Side-chain preferences of a minibinder against a Clostridiaceae aspartate kinase

A tyrosine in a surface loop marked one edge of the binding site on this target, an aspartate kinase from Clostridiaceae, or possibly one domain of it. Beside it lay strands bearing hydrophobic and acidic side chains. The binder was a helical protein of 76 residues. All structures and binding effects described here were computed, and none was measured.

Target sequence: MKIKVEKYIFLKTAEIFIHRINCTPENISKLIDVFEFKNNIEIVADMGFADEESFPFEKIESFKLKHNASFEKSKYSNGFFRLIALSNECQNFLKDSFTFDIEHIAICSVKDESIFGQNLTYDMCRSLIKQKRMDVFMVITLDDSQIAISFNKETYNAKQIVAKIKALF

Starting binder: MNKEELKKLVDKMSEENKEIFERIGVDKDLFFSVIDEKPNVDAISDAVFKLFRKGKITVLELFTRAHILRVYKRSQ

Predicted starting complex, target first:
């Protein structure tokens, strides 16, 4: 099974879809490093399990304190961790998050921090990236080995980004 | 499982799991408009990702995918 990379280059934005990738914490961390984030990023890691009779409150609290992260329940998820941090702080967060059987990860880097915490559609992300209110958006579906990436071409050189991503895998 | 059997399962899920279907914000007709004729775990996952790529669902609605798949797997 071969990794497949789709790319779509538009006037102001670019989109990359990656398929059949082994979504280990190491591979995700390498992918995040391609973008060399200078600002805080928001990482949301969906736990995926919430039907246990005894919810793991103690483990969750330890994780929140270790990473200065929050845990949120929502009507769309059984629970997820949220971290707003520099990219180099996120590697240990991602590694530890895998102890919770994480199913999905969403990542964004924004110039307008009021965007953090919003529940966005992909069309909204495209619009925010085109407006330069968001620099990059990434969704990783770990079990399906599918990744969607959208970014602004003024902030990132699309040819260099595509080349770096292909070199990783 | 064929598509009609999956529709029956989803109908049962929506009756038993009304809160969850409200959480995903996607009606059954839209979900089935993107799914393959012979759905399986991969096809269900692909359908939800296609909805996301089309701009049809939110990031958090994508996160509810795992629950749909677990109910499907338990029905096997």
């Amino acid at each position: 099974m071969k990794i497949k990379v789709e790319k779509y280059i538009f006037l102001k934005t670019a989109e990359i879809f990656i398929h059949r990738i082994n979504c280990t914490p190491e591979n995700i961390s390498k992918l995040i490093d391609v973008f060399e984030f200078k600002n805080n990023i928001e990482i949301v890691a969906d736990m995926g399990f919430a039907d246990e009779e005894s919810f793991p409150f103690e483990k969750i609290e330890s994780f929140k304190l270790k990473h200065n992260a929050s845990f949120e329940k929502s009507k769309y998820s059984n629970g997820f961790f949220r971290l707003i941090a520099l990219s180099n702080e996120c590697q240990n967060f991602l590694k530890d998050s895998f102890t919770f059987d994480i199913e999905h990860i969403a990542i964004c880097s924004v110039k307008d921090e009021s965007i953090f915490g919003q529940n966005l559609t992909y069309d909204m992300c495209r619009s925010l990236i085109k407006q330069k209110r968001m620099d990059v958006f990434m969704v990783i579906t770990l079990d399906d080995s599918q990744i969607a990436i959208s970014f602004n071409k003024e902030t990132y050189n699309a040819k260099q980004i595509v080349a770096k991503i292909k070199a990783l895998f | 499982m064929n598509k009609e059997e999956l529709k029956k399962l989803v109908d049962k899920m929506s009756e038993e799991n009304k809160e969850i279907f409200e959480r995903i914000g996607v009606d059954k007709d839209l979900f089935f408009s993107v799914i393959d004729e012979k759905p399986n775990v991969d096809a269900i996952s692909d359908a939800v990702f296609k909805l996301f790529r089309k701009g049809k669902i939110t990031v958090l609605e994508l996160f509810t995918r795992a629950h749909i798949l677990r109910v499907y797997k338990r029905s096997q």

Candidate 1 combined Gly55His, Val59Met and Phe63Arg. Gly55 had grazed target residues 121 to 123, Val59 had packed on Ala106 and Phe137 while pairing backbones with Leu120, and Phe63 had rested on Val44, Asp46, His104 and Ala106. The candidate scored far below the starting design and could not be placed reliably. Forcing a charge into the largely hydrophobic seat of Phe63 was one possible cause.

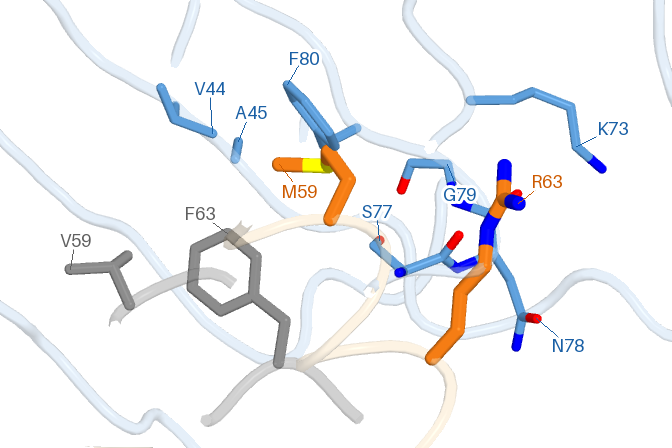
Phe63Arg and Val59Met laid onto the earlier pose near target Val44 and Phe80, with old side chains gray, new ones orange and target residues blue. Each close-up shows one of several predicted models, with close polar atoms joined by dashes; some don't hold up in repeat predictions, and the text doesn't count them.

Candidate 2 introduced Ile20Tyr, Ala43Glu and Ala66Lys. Ile20 and Ala43 had made no lasting contact, and Ala66 had only brushed target His104. A predicted gain followed, and all three were carried forward. Tyr20 reached target Ser74, while Glu43 remained unengaged. Lys66 lay against His104 and Thr141, formed a salt bridge with Asp144 and hydrogen-bonded to Gln146. A long, positive side chain plausibly suited this acidic edge, although its contribution was not isolated.

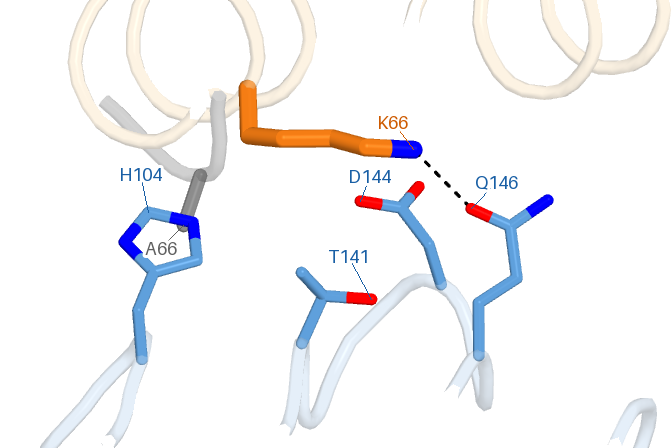
Ala66Lys beside target His104, Thr141, Asp144 and Gln146, with the old binder laid onto the new pose.

Candidate 3 carried Phe52Leu, Thr58Leu and Arg70Lys. On the target, Phe52 had covered Tyr122, Phe137 and Val139, Thr58 had hydrogen-bonded to Asn119 and touched Leu120 and Thr121, and Arg70 had paired with Asp101, Glu103 and Asp143. It ranked much lower than the best design so far, with no dependable pose. Losing the aromatic ring or the threonine hydroxyl seemed likelier to matter than exchanging positive side chains.

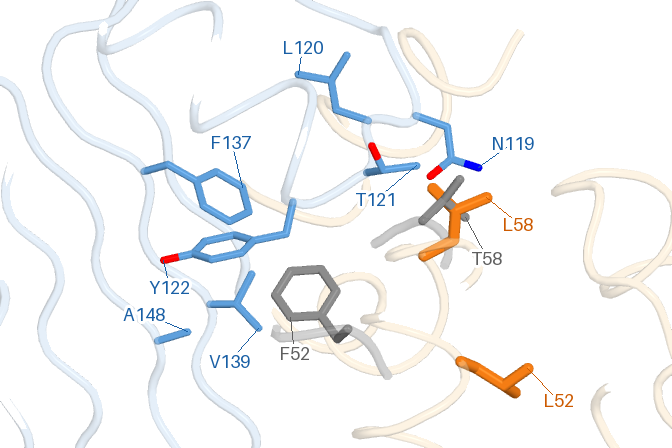
Thr58Leu and Phe52Leu laid onto the earlier pose near target Asn119, Tyr122, Phe137 and Val139.

In candidate 4, Glu16Ile replaced a residue that had skimmed target Lys75 and Tyr76. The ranking was essentially unchanged, and Glu16 was retained. Ile16 found no stable partner, suggesting that this position was peripheral.

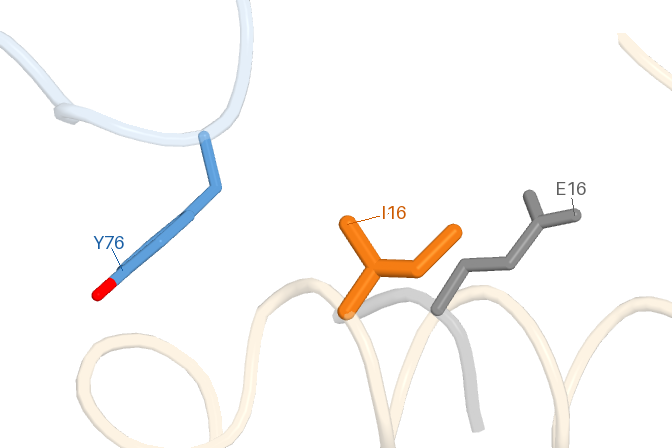
Glu16Ile near target Tyr76.

Candidate 5 paired Arg23Lys with Phe49Lys. Arg23 had formed a salt bridge with target Glu72, and Phe49 had lain across Phe17, His19, Gln146 and Ala148. The result was a large predicted loss. Lys23 preserved its bridge, but Lys49 turned to target Asp144, and the binder's Ser45 and Asp46 lost their hydrogen bonds to Asp144 and Gln146. The new charge pair probably could not replace the ring's packing and these neighboring bonds.

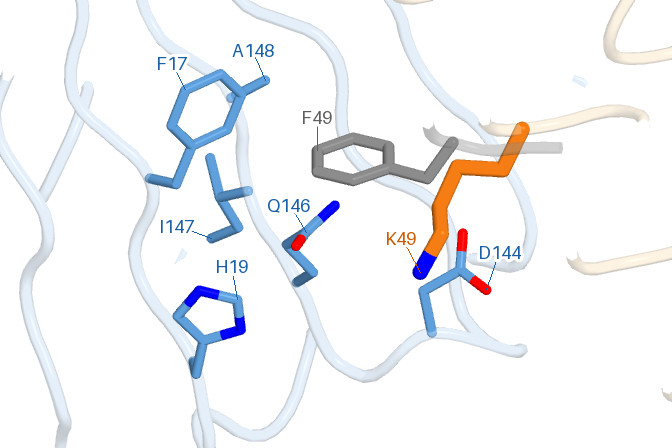
Phe49Lys among target Phe17, His19, Asp144, Gln146 and Ala148.

Candidate 6 comprised Arg53Leu and Lys54Gln. Arg53 had bridged to target Glu6, packed on Phe17 and bonded through its backbone to Arg126, whereas Lys54 had only edged toward Asp123 and Arg126. This candidate ranked higher and became the best design so far. Leu53 gave up the salt bridge but kept the backbone bond and packed on both Phe17 and Tyr122, while Gln54 stayed marginal. Leucine may have fitted these rings better, and removing positive charge near Arg126 may also have helped.

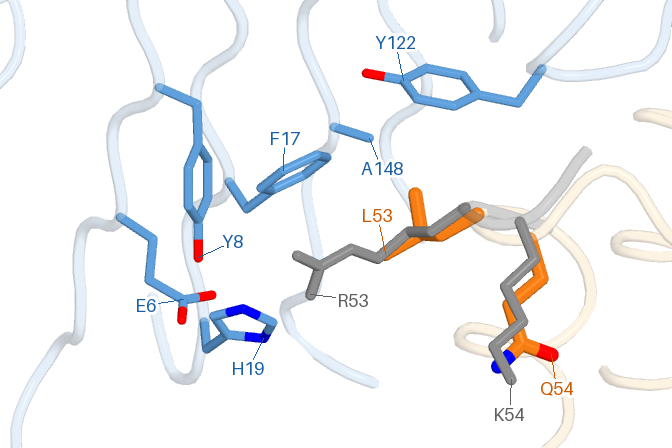
Arg53Leu and Lys54Gln near target Glu6, Phe17 and Tyr122.

Candidate 7 reversed a charge with Arg23Glu, at the residue that had been paired with target Glu72. It scored above the best design so far, and the mutation was kept. Glu23 made only glancing contact with target Lys75, while the binder's Phe63 gained packing on Val44 and Val139. Attraction to Lys75 or a small resettling of the binder was conceivable, but the contacts gave no clear explanation.

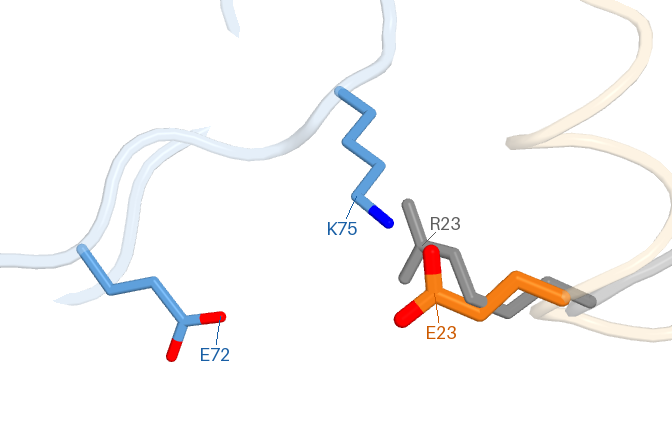
Arg23Glu near target Glu72 and Lys75.

Candidate 8 contained Tyr20Glu and Leu53Met. Tyr20 had by then settled on target Tyr76 and Phe80, and Leu53 on Phe17 and Tyr122. The predicted loss was large. Glu20 retained only Tyr76, and Met53 kept Phe17 but not Tyr122, with a backbone bond to Arg126. Each position thus lost an aromatic partner, and either could have been responsible.

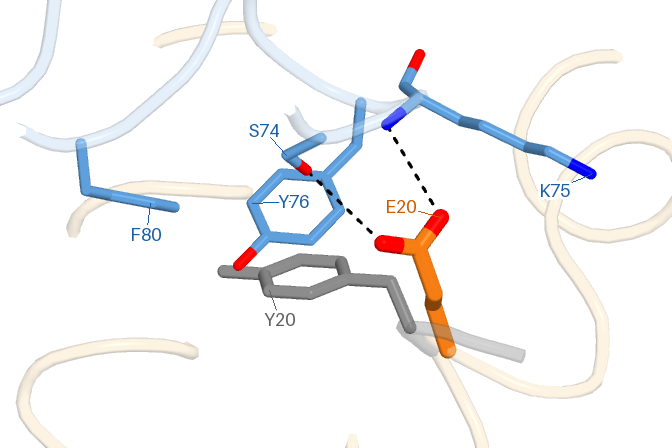
Tyr20Glu beside target Tyr76 and Phe80.

Candidate 9 brought together Met13Leu, Glu19Asp and Phe63Tyr. Met13 had been at the fringe of target Tyr76 and Glu19 had lacked a regular partner, while Phe63 had nestled among Val44, Phe80, His104, Ile105, Ala106 and Val139. It scored far below the best design so far. Leu13 and Asp19 held no steady contacts. Tyr63 hydrogen-bonded to the backbone of Ile105 and Ala106 but lost Val44, and the binder's Asn17 no longer packed on Tyr76. Burying a hydroxyl may have cost more than its bonds returned, though the other mutations could have contributed.

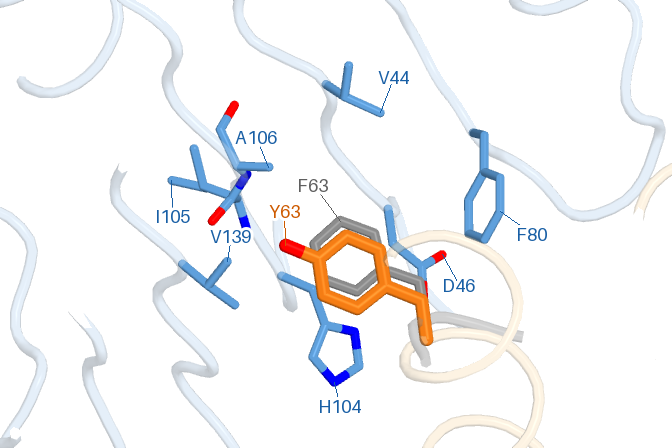
Phe63Tyr among target Val44, Phe80, His104, Ile105, Ala106 and Val139.

Candidate 10 combined Met13Asn, Tyr20Glu and Leu53Arg, altering the marginal contact with target Tyr76, the packing on Tyr76 and Phe80, and the packing on Phe17 and Tyr122, respectively. It ranked much lower. Asn13 was unengaged, Glu20 bonded to the Ser77 backbone but left Phe80, and Arg53 recovered Glu6 while leaving Tyr122. Polar contacts again appeared to be poor substitutes for packing on aromatic rings.

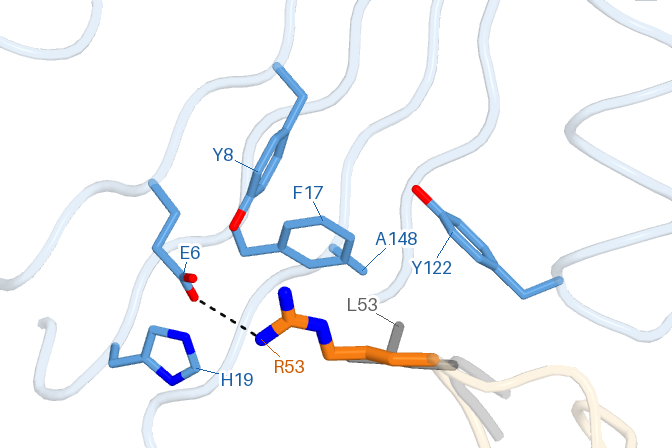
Leu53Arg near target Glu6, Phe17 and Tyr122.

Candidate 11 carried Thr58Asn alone. Thr58 had hydrogen-bonded to target Asn119 and packed on it and Leu120. A predicted loss resulted. Asn58 still touched Asn119 but made no hydrogen bond, and the backbone bond from the binder's Leu60 to Asn119 also disappeared. Threonine's short, branched side chain probably held the binder loop in register with this target loop.

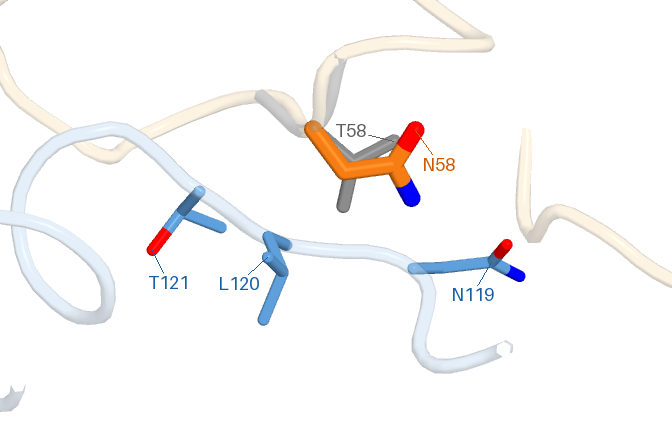
Thr58Asn beside target Asn119, Leu120 and Thr121.

In candidate 12, Arg70Gln removed a charge that had been paired with target Glu103 and Asp143. It scored about level with the best design so far and was not adopted. Gln70 hydrogen-bonded to both acids and to His104, so a neutral donor apparently served as well as the salt bridges.

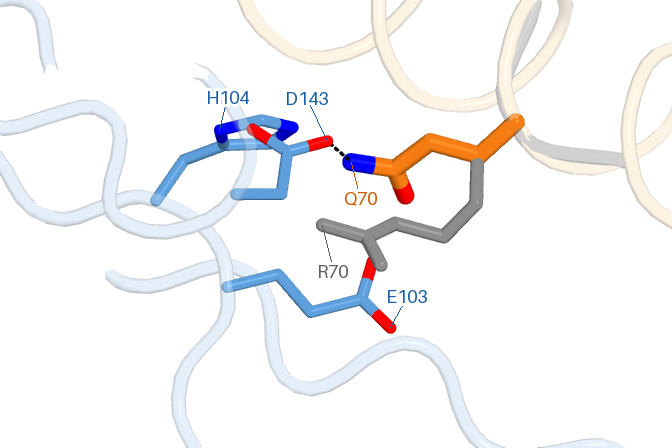
Arg70Gln beside target Glu103, His104 and Asp143.

Candidate 13 applied Phe63Glu to the ring seated among target Val44, Phe80, Val139 and residues 104 to 106. On its own, this mutation produced a large predicted loss. Glu63 kept Phe80 and His104, lost the aliphatic partners and lay close to the like charge of target Asp46. Lost packing and repulsion probably acted together. Along with the arginine and tyrosine variants, this suggested a pocket that preferred a wholly nonpolar side chain.

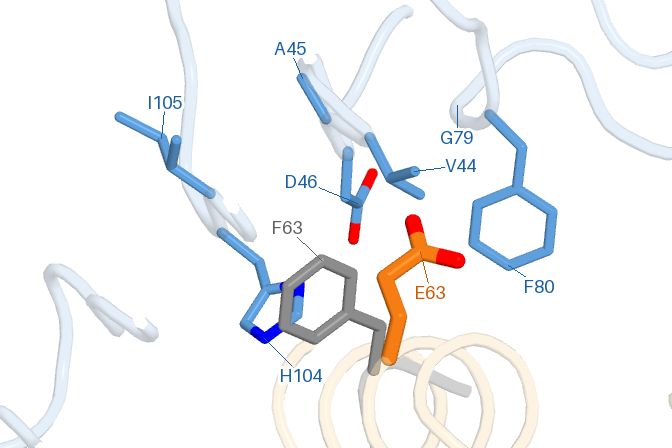
Phe63Glu among target Val44, Asp46, Phe80 and His104.

Candidate 14 introduced Asn17Leu, Leu53Met and His67Phe. On the target, Asn17 had packed on Tyr76 and hydrogen-bonded to Ser77, Leu53 had touched Phe17 and Tyr122, and His67 had rested on Gly48 and Tyr76. The candidate ranked far lower. Leu17 lost the hydrogen bonds and scarcely reached Tyr76, Met53 again missed Tyr122, and Phe67 exchanged Tyr76 for target Phe49. A looser hold on the Tyr76 loop was a plausible cause, but no single mutation could be blamed.

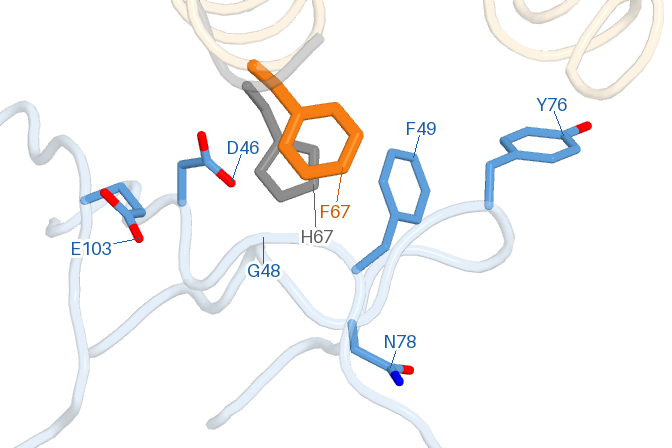
His67Phe near target Gly48, Phe49 and Tyr76.

Candidate 15 paired Leu53Phe with Gln54His, replacing the leucine on target Phe17 and Tyr122 and the glutamine that had grazed Asp123. It scored below the best design so far. Phe53 kept both aromatic partners and added Ala148 and a backbone bond to Arg126, while His54 remained peripheral. The contacts did not account for the loss.

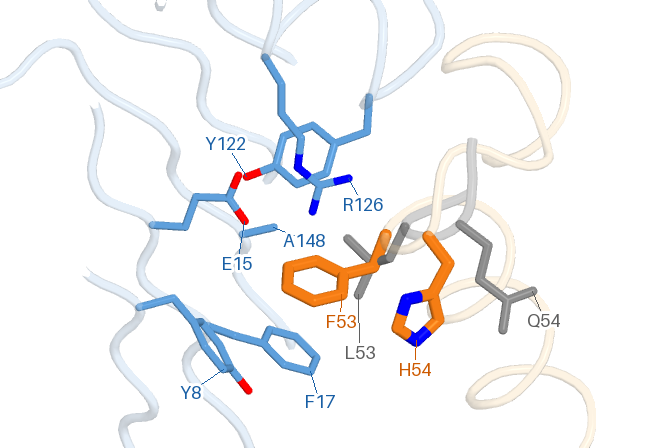
Leu53Phe and Gln54His near target Phe17, Tyr122, Arg126 and Ala148.

The best design overall was candidate 7, which carried Ile20Tyr, Arg23Glu, Ala43Glu, Arg53Leu, Lys54Gln and Ala66Lys. It ranked far higher than the starting design, and its interface was predicted with confidence.

Final binder: MNKEELKKLVDKMSEENKEYFEEIGVDKDLFFSVIDEKPNVDEISDAVFKLFLQGKITVLELFTRKHILRVYKRSQ

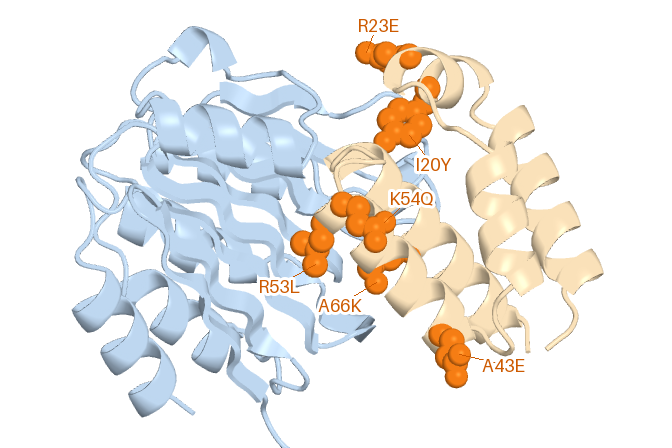
The final complex, with the target pale blue, the binder pale orange and side chains differing from the start as orange spheres.

The predictions favored a hydrophobic center, with binder Phe63 in the pocket around target Val44, Phe80 and Ala106, and Phe49, Phe52, Leu53 and Val59 covering the surface formed by Phe17, Tyr122, Phe137, Val139 and Thr141. Binder Thr58 and the backbone of residues 59 and 60 secured the target's Asn119 and Leu120, while Asn17, Tyr20 and His67 held the Tyr76 loop. Along the target's acidic edge, the models favored lysine at binder position 66 and either arginine or glutamine at 70, with Ser45 and Asp46 bonding to Asp144 and Gln146. Glutamate was preferred to arginine at 23.

Single mutations argued against an acid at binder position 63 and asparagine at 58. Less directly, combined mutations argued against charge at 20, 49 or 53, tyrosine or arginine at 63, and methionine or phenylalanine at 53. New salt bridges and hydrogen bonds generally brought no predicted benefit where they displaced hydrophobic packing.